Q: What is the target, and where does the binder sit?

A: It is bacterial DNA polymerase subunit beta, or one domain of it. The site spans helices, strands and loops, mixing hydrophobic patches with charged side chains.

Q: The target sequence is: MTAAASVTKFGLPADVVMRLCAVFAGWPEITGVLLYGSRAKGTWRKASDIDLCLQADTLGVRDLLRIEGEIDDLLLPWKVDLSLWHQIEEEDLRGHIRRVAVELCPSDILAG

The starting 64-residue minibinder is: QSEVERLIERRKEAFPGEPIGPEYIEEFVERFRLRREYGGDPDSPAVKAYLRRREARRRRRRFQ

The two are predicted to dock like this:
């Protein structure tokens, strides 16, 4: 609650980032949460998507949809575009993520 | 779909300065349906179609 008014460098309220990370912390298979796109580059607009890539080698599509449902329950006003790193085959996207991605959720938060 | 409408109203209360576009509502309803009606089954044609549309949209966004 005390961080609800502060805004991260990604243009998102700090409490929103923490609520997202709490979702991912509930999945021990997730070892990394990578933010990419405009919010990672600092070129975001108010309505920009939240582009996230999960490092979770053992998760599949069914898990991804379940995680999306948990995020939907947060009732966020921004679209969260969620993907699994090991399932991305397009080299342009993989290259972009390697260049710009920032850890949204520090490893100590994911470890719980 | 009254449950979805109730969730949208709660969303407006939680983030009153953030508009809700028709695309947001359509995608929220679609994800809800995929989970409730198809169990998120990756072999389901509906789930496969959803994933193809997401990938196509992501490709058009051209990340630098």
């Amino acid at each position: 609650m005390t961080a609800a008014a502060s805004v991260t460098k990604f243009g998102l309220p700090a409490d929103v980032v923490m609520r997202l990370c709490a979702v991912f912390a509930g999945w021990p298979e997730i070892t990394g949460v990578l933010l990419y796109g405009s919010r990672a580059k600092g070129t975001w607009r108010k309505a920009s998507d939240i582009d996230l890539c999960l490092q979770a080698d053992t998760l599949g599509v069914r898990d991804l949809l379940r995680i999306e449902g948990e995020i939907d329950d947060l009732l966020l006003p921004w679209k969260v575009d969620l993907s699994l790193w090991h399932q991305i085959e397009e080299e342009d996207l993989r290259g972009h993520i390697r260049r710009v991605a920032v850890e949204l959720c520090p490893s100590d938060i994911l470890a719980g | 779909q009254s449950e979805v409408e109730r969730l949208i109203e709660r969303r407006k209360e939680a983030f009153p300065g953030e508009p809700i576009g028709p695309e947001y509502i359509e995608e929220f309803v679609e994800r809800f349906r995929l989970r409730r009606e198809y169990g998120g089954d990756p072999d389901s044609p509906a789930v496969k179609a959803y994933l193809r549309r997401r990938e196509a949209r992501r490709r058009r966004r051209r990340f630098q």

How are designs judged?

A: All structures and outcomes here are computed predictions, untested by experiment.

Q: The first trial is Arg10→Pro/Gln64→Glu. Arg10, in helix 1, touches target Leu75, and Gln64's backbone hydrogen-bonds to target Arg99. Is this a gain-of-binding variant?

A: No, predicted binding is about neutral. Pro10 touches target Leu75 and Pro77, while Glu64 only grazes target Lys41 and Arg99. Small gains and losses may cancel. The starting design stays.

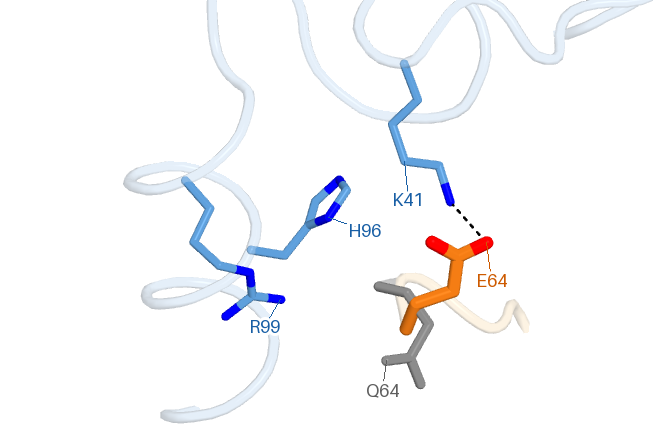
Gln64→Glu, with the old side chain gray, the new one orange, and target Lys41, His96 and Arg99 blue. The close-ups each come from a single predicted structure, whose polar contacts are dashed; a bond that most other predictions lack is treated as absent in the text.

Q: Loop residues Phe15 and Glu18 touch target Pro77, and Glu23 pairs with target Lys79. Would you keep Phe15→Tyr/Glu18→Tyr/Glu23→Asp?

A: Predicted binding hardly shifts, so it is not carried forward. Tyr15 hydrogen-bonds to target Asp15 and Arg19, and Tyr18 meets target Trp78, but the shorter Asp23 loses the salt bridge, perhaps offsetting those gains.

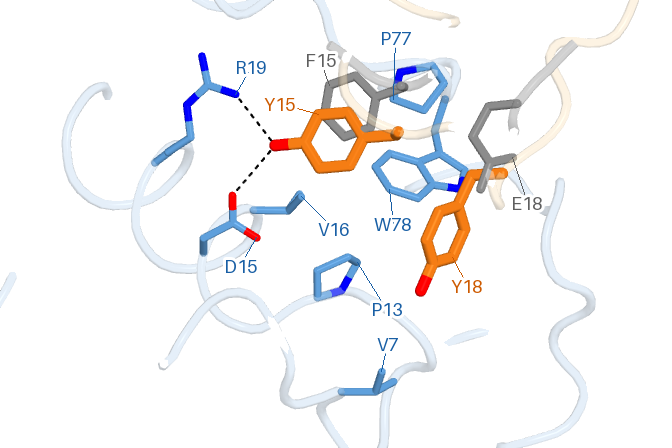
Phe15→Tyr/Glu18→Tyr near target Asp15, Arg19, Pro77 and Trp78.

Q: Ala14, in helix 1, has no steady contact, and loop residue Pro42 touches target Val61. Does Ala14→Leu/Pro42→Glu enhance binding?

A: Yes, it enhances predicted binding and becomes the best design so far. Leu14 adds hydrophobic contact with target Leu75, and Glu42 hydrogen-bonds to the backbone of target Arg62. Either could be responsible.

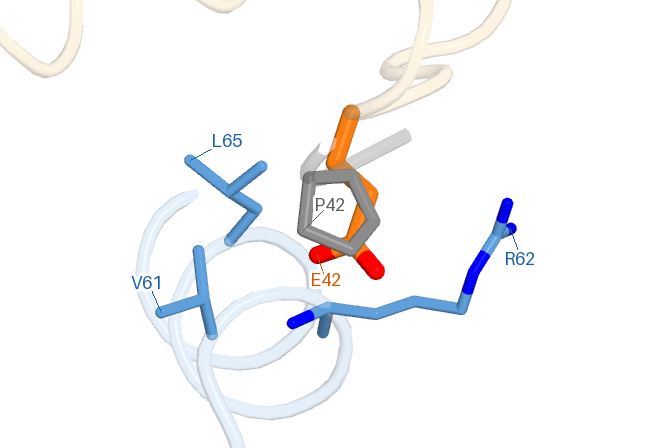
Pro42→Glu near target Val61, Arg62 and Leu65.

Q: Lys12, in helix 1, makes no lasting target contact. Does Lys12→Tyr improve binding?

A: No, predicted binding is worse. Tyr12 makes no lasting contact either, so its own contacts don't explain the loss.

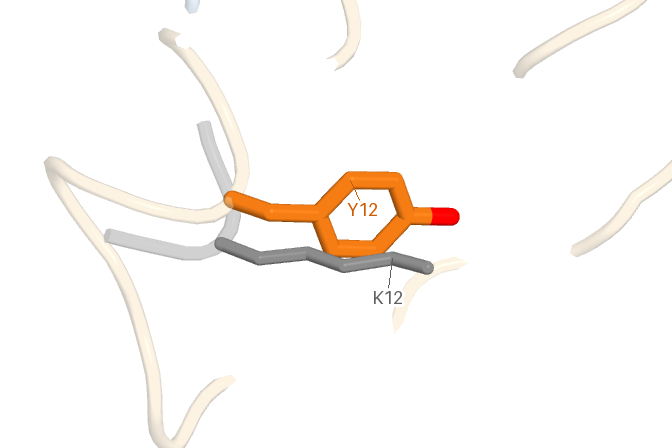
Lys12→Tyr, with no target residue close enough to draw.

Q: Tyr50, in helix 3, touches target Leu65. In the binder's tail, Phe63 lies against target Tyr36, Leu93 and His96, and Gln64's backbone bonds to target His96 and Arg99. Which way, if any, would Tyr50→Leu/Phe63→His/Gln64→Tyr move binding?

A: Sharply downward in the prediction, with no reliable placement of the binder. Weaker packing at positions 50 and 63 may contribute, but no mutation is isolated.

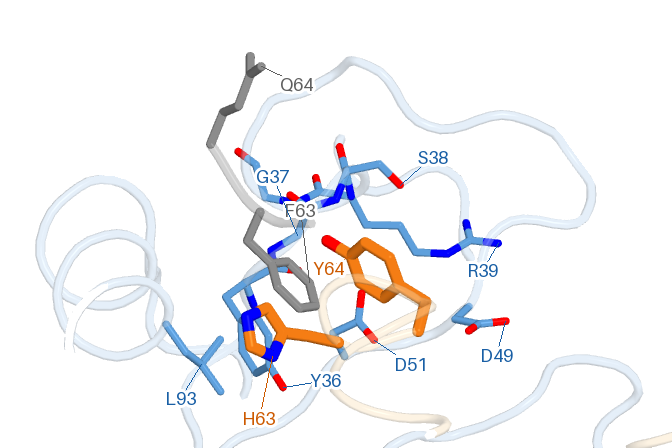
Phe63→His/Gln64→Tyr overlaid on the earlier pose, near target Tyr36, Gly37 and Leu93.

Q: In helix 2, Arg31 pairs with target Asp72, and Arg35 grazes target Gly69 and Asp73. Leu51, in helix 3, touches target Val61 and Leu65. Would Arg31→Asp/Arg35→Glu/Leu51→Phe lose grip?

A: Yes, its predicted grip loosens greatly, and no dependable bound arrangement emerges. Two new carboxylates facing an acidic target helix probably cause repulsion, though the bulkier Phe51 may also matter.

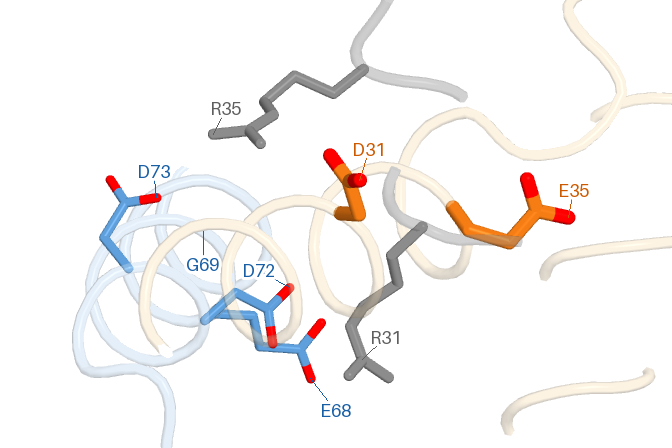
Arg31→Asp/Arg35→Glu overlaid on the earlier pose, near target Glu68, Asp72 and Asp73.

Q: Loop residue Ile20 touches target Pro77, Leu51 meets target Val61 and Leu65, and Gln64 bonds to target His96 and Arg99. Is Ile20→Tyr/Leu51→Gly/Gln64→Asn a gain-of-binding variant?

A: No, it is predicted to lose binding heavily. Tyr20 still touches target Pro77, but Gly51 and Asn64 only brush the target. Glycine removes a hydrophobic side chain and may also destabilize helix 3.

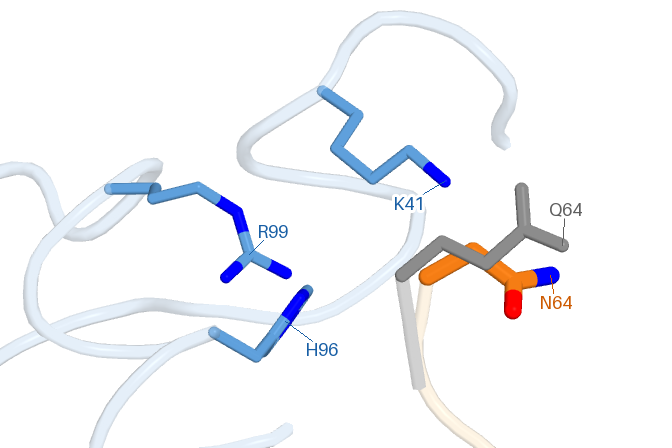
Gln64→Asn near target Lys41, His96 and Arg99.

Q: Arg58, in helix 3, forms a salt bridge with target Asp81 and bonds to the backbone of target Leu82. Would you keep Arg58→Lys or drop it?

A: Keep it; predicted binding improves, making this the best design so far. Lys58 retains both interactions and adds a hydrogen bond to target Ser83. Its compact charged tip probably suits this strand better.

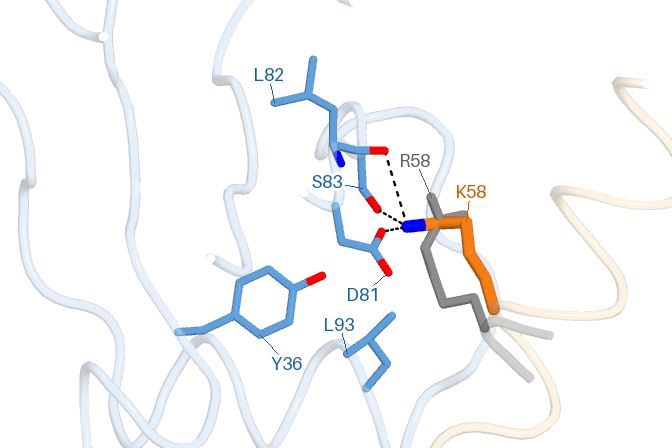
Arg58→Lys near target Asp81, Leu82 and Ser83.

Q: Phe15 rests on target Val16, Leu76, Pro77 and Trp78. In helix 2, Tyr24 bonds to target Leu76's backbone, and Glu27 pairs with target Lys79. Does Phe15→Ala/Tyr24→Leu/Glu27→Trp enhance binding?

A: No, it greatly reduces predicted binding, and the binder shifts. Ala15 loses steady contact, Leu24 loses the hydrogen bond, and Trp27 touches target Lys79 without pairing its charge. All three losses may contribute.

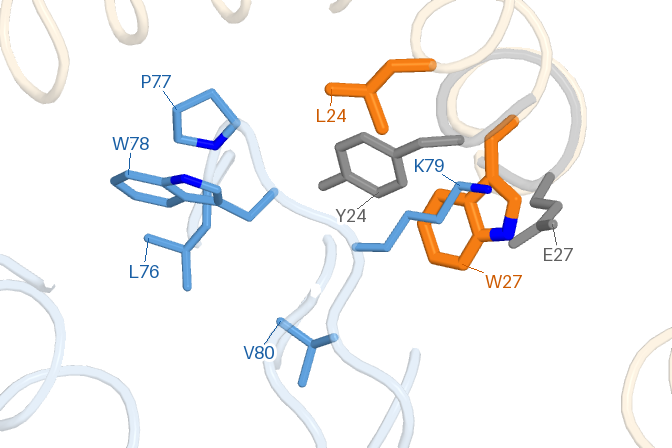
Tyr24→Leu/Glu27→Trp near target Leu76, Pro77 and Lys79.

Q: Arg11, in helix 1, lies against target Leu75 and Leu76, bonding to the latter's backbone. Gln64's backbone bonds to target Arg99. Does Arg11→Met/Gln64→Arg improve binding?

A: No, predicted binding is far worse. Met11 touches target Pro77 instead, and Arg64 only skims target Lys41 and His96. Binder Leu14 and Phe15 also lose hydrophobic contacts, suggesting that helix 1 sits less well.

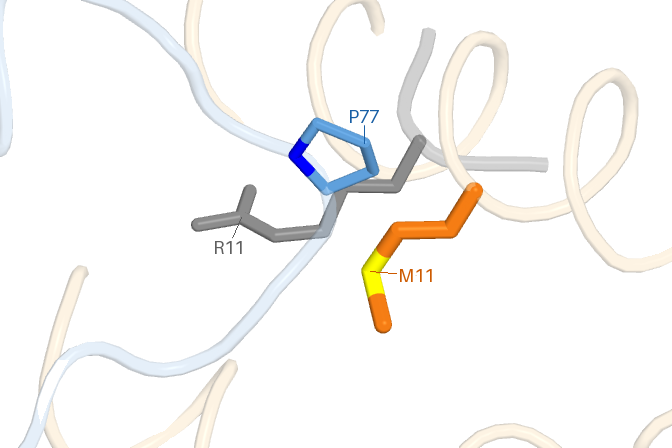
Arg11→Met near target Pro77, with the old binder overlaid on the new pose.

Q: Leu14 touches target Leu75, Glu42 now grazes target Val61 and Arg62, and Arg57, in helix 3, sits near the like-charged target Lys79. Which way, if any, would Leu14→Met/Glu42→Gln/Arg57→Phe move binding?

A: Steeply downward, as modelled. The binder shifts, Met14 meets target Met1 and Pro77, and Gln42 and Phe57 make only glancing contact. Binder Arg11 loses its hold on target Leu75 and Leu76, which may outweigh any relief of charge repulsion.

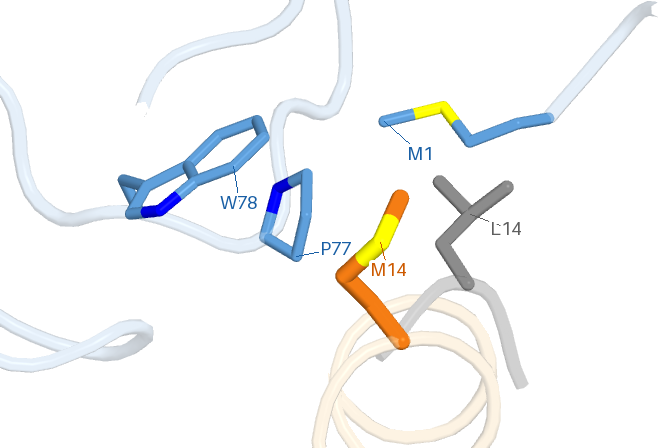
Leu14→Met near target Met1, Pro77 and Trp78, with the old binder overlaid on the new pose.

Q: Would Arg11→Met alone, replacing the side chain against target Leu75 and Leu76, lose grip?

A: Yes, its predicted grip loosens greatly. Met11 again touches target Pro77, and binder Leu14 and Phe15 lose contacts. Methionine's side chain cannot donate arginine's hydrogen bond, which may help seat helix 1 in this sequence.

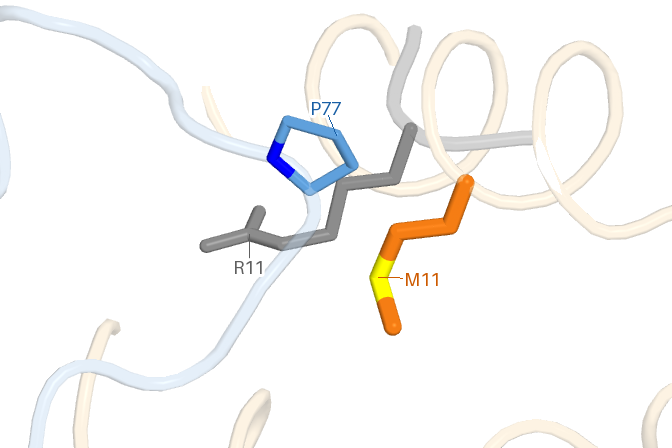
Arg11→Met beside target Pro77, with the old binder superimposed on the new pose.

Q: Gln1 has no steady contact, Arg11 holds target Leu75 and Leu76, and Phe15 covers target Val16 and Leu76 through Trp78. Is Gln1→Met/Arg11→Met/Phe15→Tyr a gain-of-binding variant?

A: Yes, it gains predicted binding and becomes the best design so far. Met11 now spans target Leu75, Leu76 and Pro77, while Tyr15 keeps the ring's contacts and hydrogen-bonds to target Arg19. That bond may hold the binder where methionine can pack well. Tyr15 also appears in a neutral variant, so the benefit seems to depend on the combination. Binder Met1 makes no steady contact, though its contribution cannot be excluded.

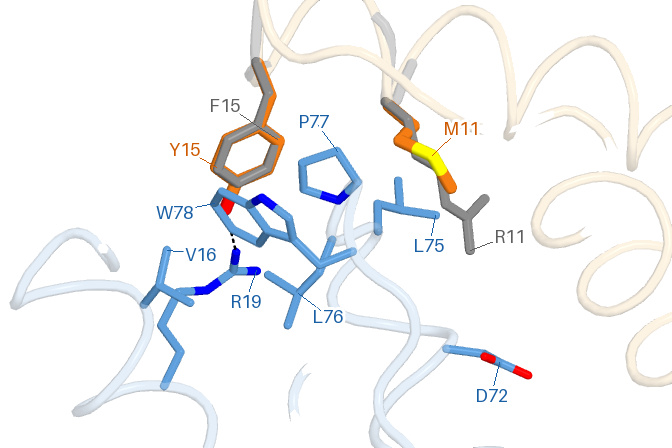
Arg11→Met/Phe15→Tyr near target Arg19, Leu75, Leu76 and Pro77.

Q: Arg54, in helix 3, pairs with target Glu68 and bonds to target Leu82's backbone. Phe63 nestles against target Tyr36, Gly37, Leu93 and His96. Would you keep Arg54→Gln/Phe63→Leu or drop it?

A: Drop it; predicted binding suffers. Gln54 has no steady contact, and Leu63 merely brushes target Glu90. Losing the charge, the aromatic ring or both could explain it.

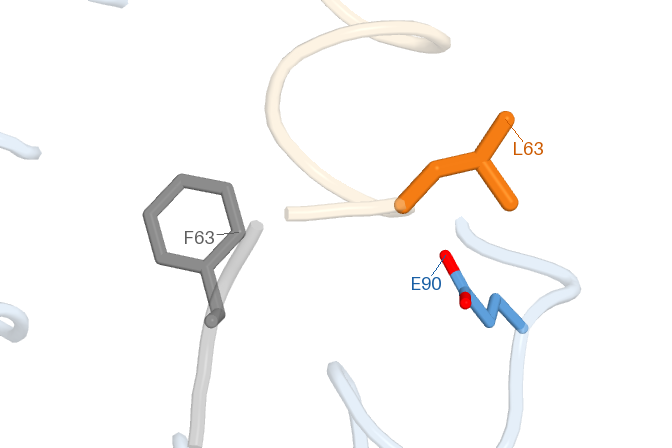
Phe63→Leu near target Glu90, with the old binder overlaid on the new pose.

Q: Tyr15 covers the patch around target Pro77 and bonds to target Arg19. Glu18 pairs with target Lys46, and Arg31 with target Asp72. Does Tyr15→Ala/Glu18→Asp/Arg31→Ile enhance binding?

A: No, predicted binding falls sharply, and the binder's position becomes uncertain. Removing the ring, shortening the acid and losing a positive charge plausibly weaken several anchors at once.

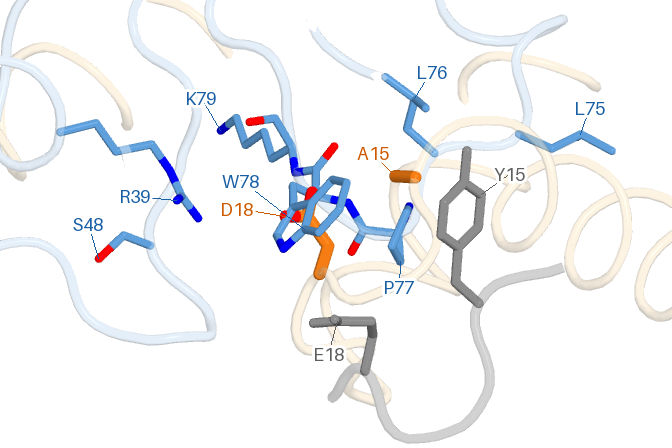
Tyr15→Ala/Glu18→Asp overlaid on the earlier pose, near target Leu76, Pro77 and Trp78.

Q: Leu51 lies against target Val61 and Leu65. Does Leu51→Gln improve binding?

A: No, predicted binding is worse. Gln51 still touches target Val61 but loses target Leu65. A polar amide probably suits this hydrophobic patch poorly.

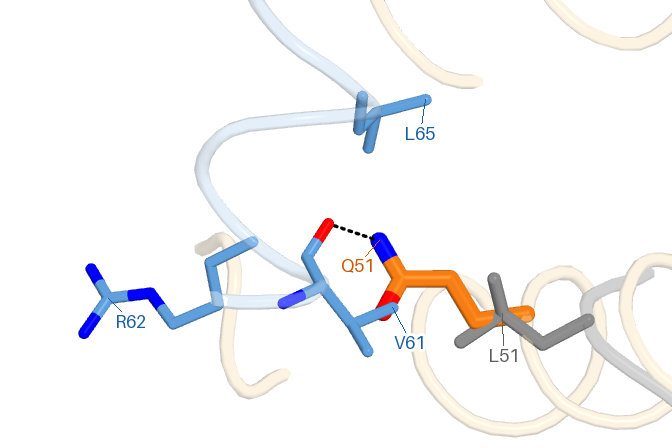
Leu51→Gln near target Val61, Arg62 and Leu65.

Q: Which design is best overall?

A: The one carrying Gln1→Met/Arg11→Met/Ala14→Leu/Phe15→Tyr/Pro42→Glu/Arg58→Lys. It is predicted to bind far better than the start, with a confidently modelled interface. Its sequence is: MSEVERLIERMKELYPGEPIGPEYIEEFVERFRLRREYGGDEDSPAVKAYLRRREARKRRRRFQ

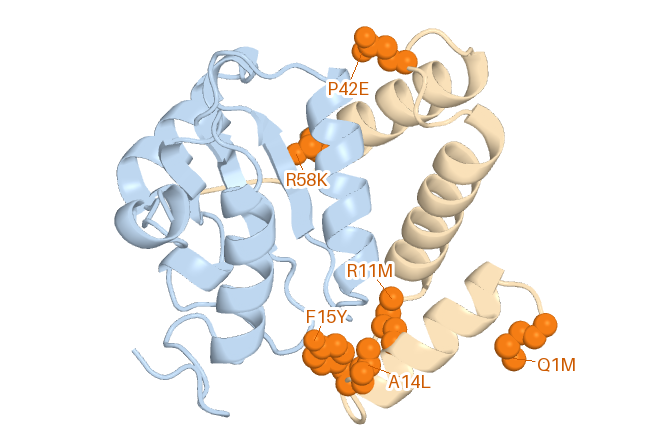
The final complex, with the target pale blue, the binder pale orange and the mutated side chains as orange spheres.

Q: What does this target want from a binder?

A: The predictions favor hydrophobic cover over target Leu75 through Trp78, supplied by binder Met11, Leu14 and Tyr15, with the tyrosine also bonding to target Arg19. They favor leucine at binder position 51, against target Val61 and Leu65, and lysine at 58, against target Asp81 and Ser83.

Combined mutations suggest, less directly, keeping binder Arg31, Arg35 and Arg54 opposite target Glu68 and Asp72, aromatic rings at binder positions 24 and 63, and binder Glu18, Glu27 and Glu42 opposite target Lys46, Lys79 and Arg62.

The predictions disfavor acids facing the acidic helix, small or polar replacements for hydrophobic anchors, and Met11 without its accompanying mutations. Even a position with no steady contact, such as binder Lys12, is not automatically free to change.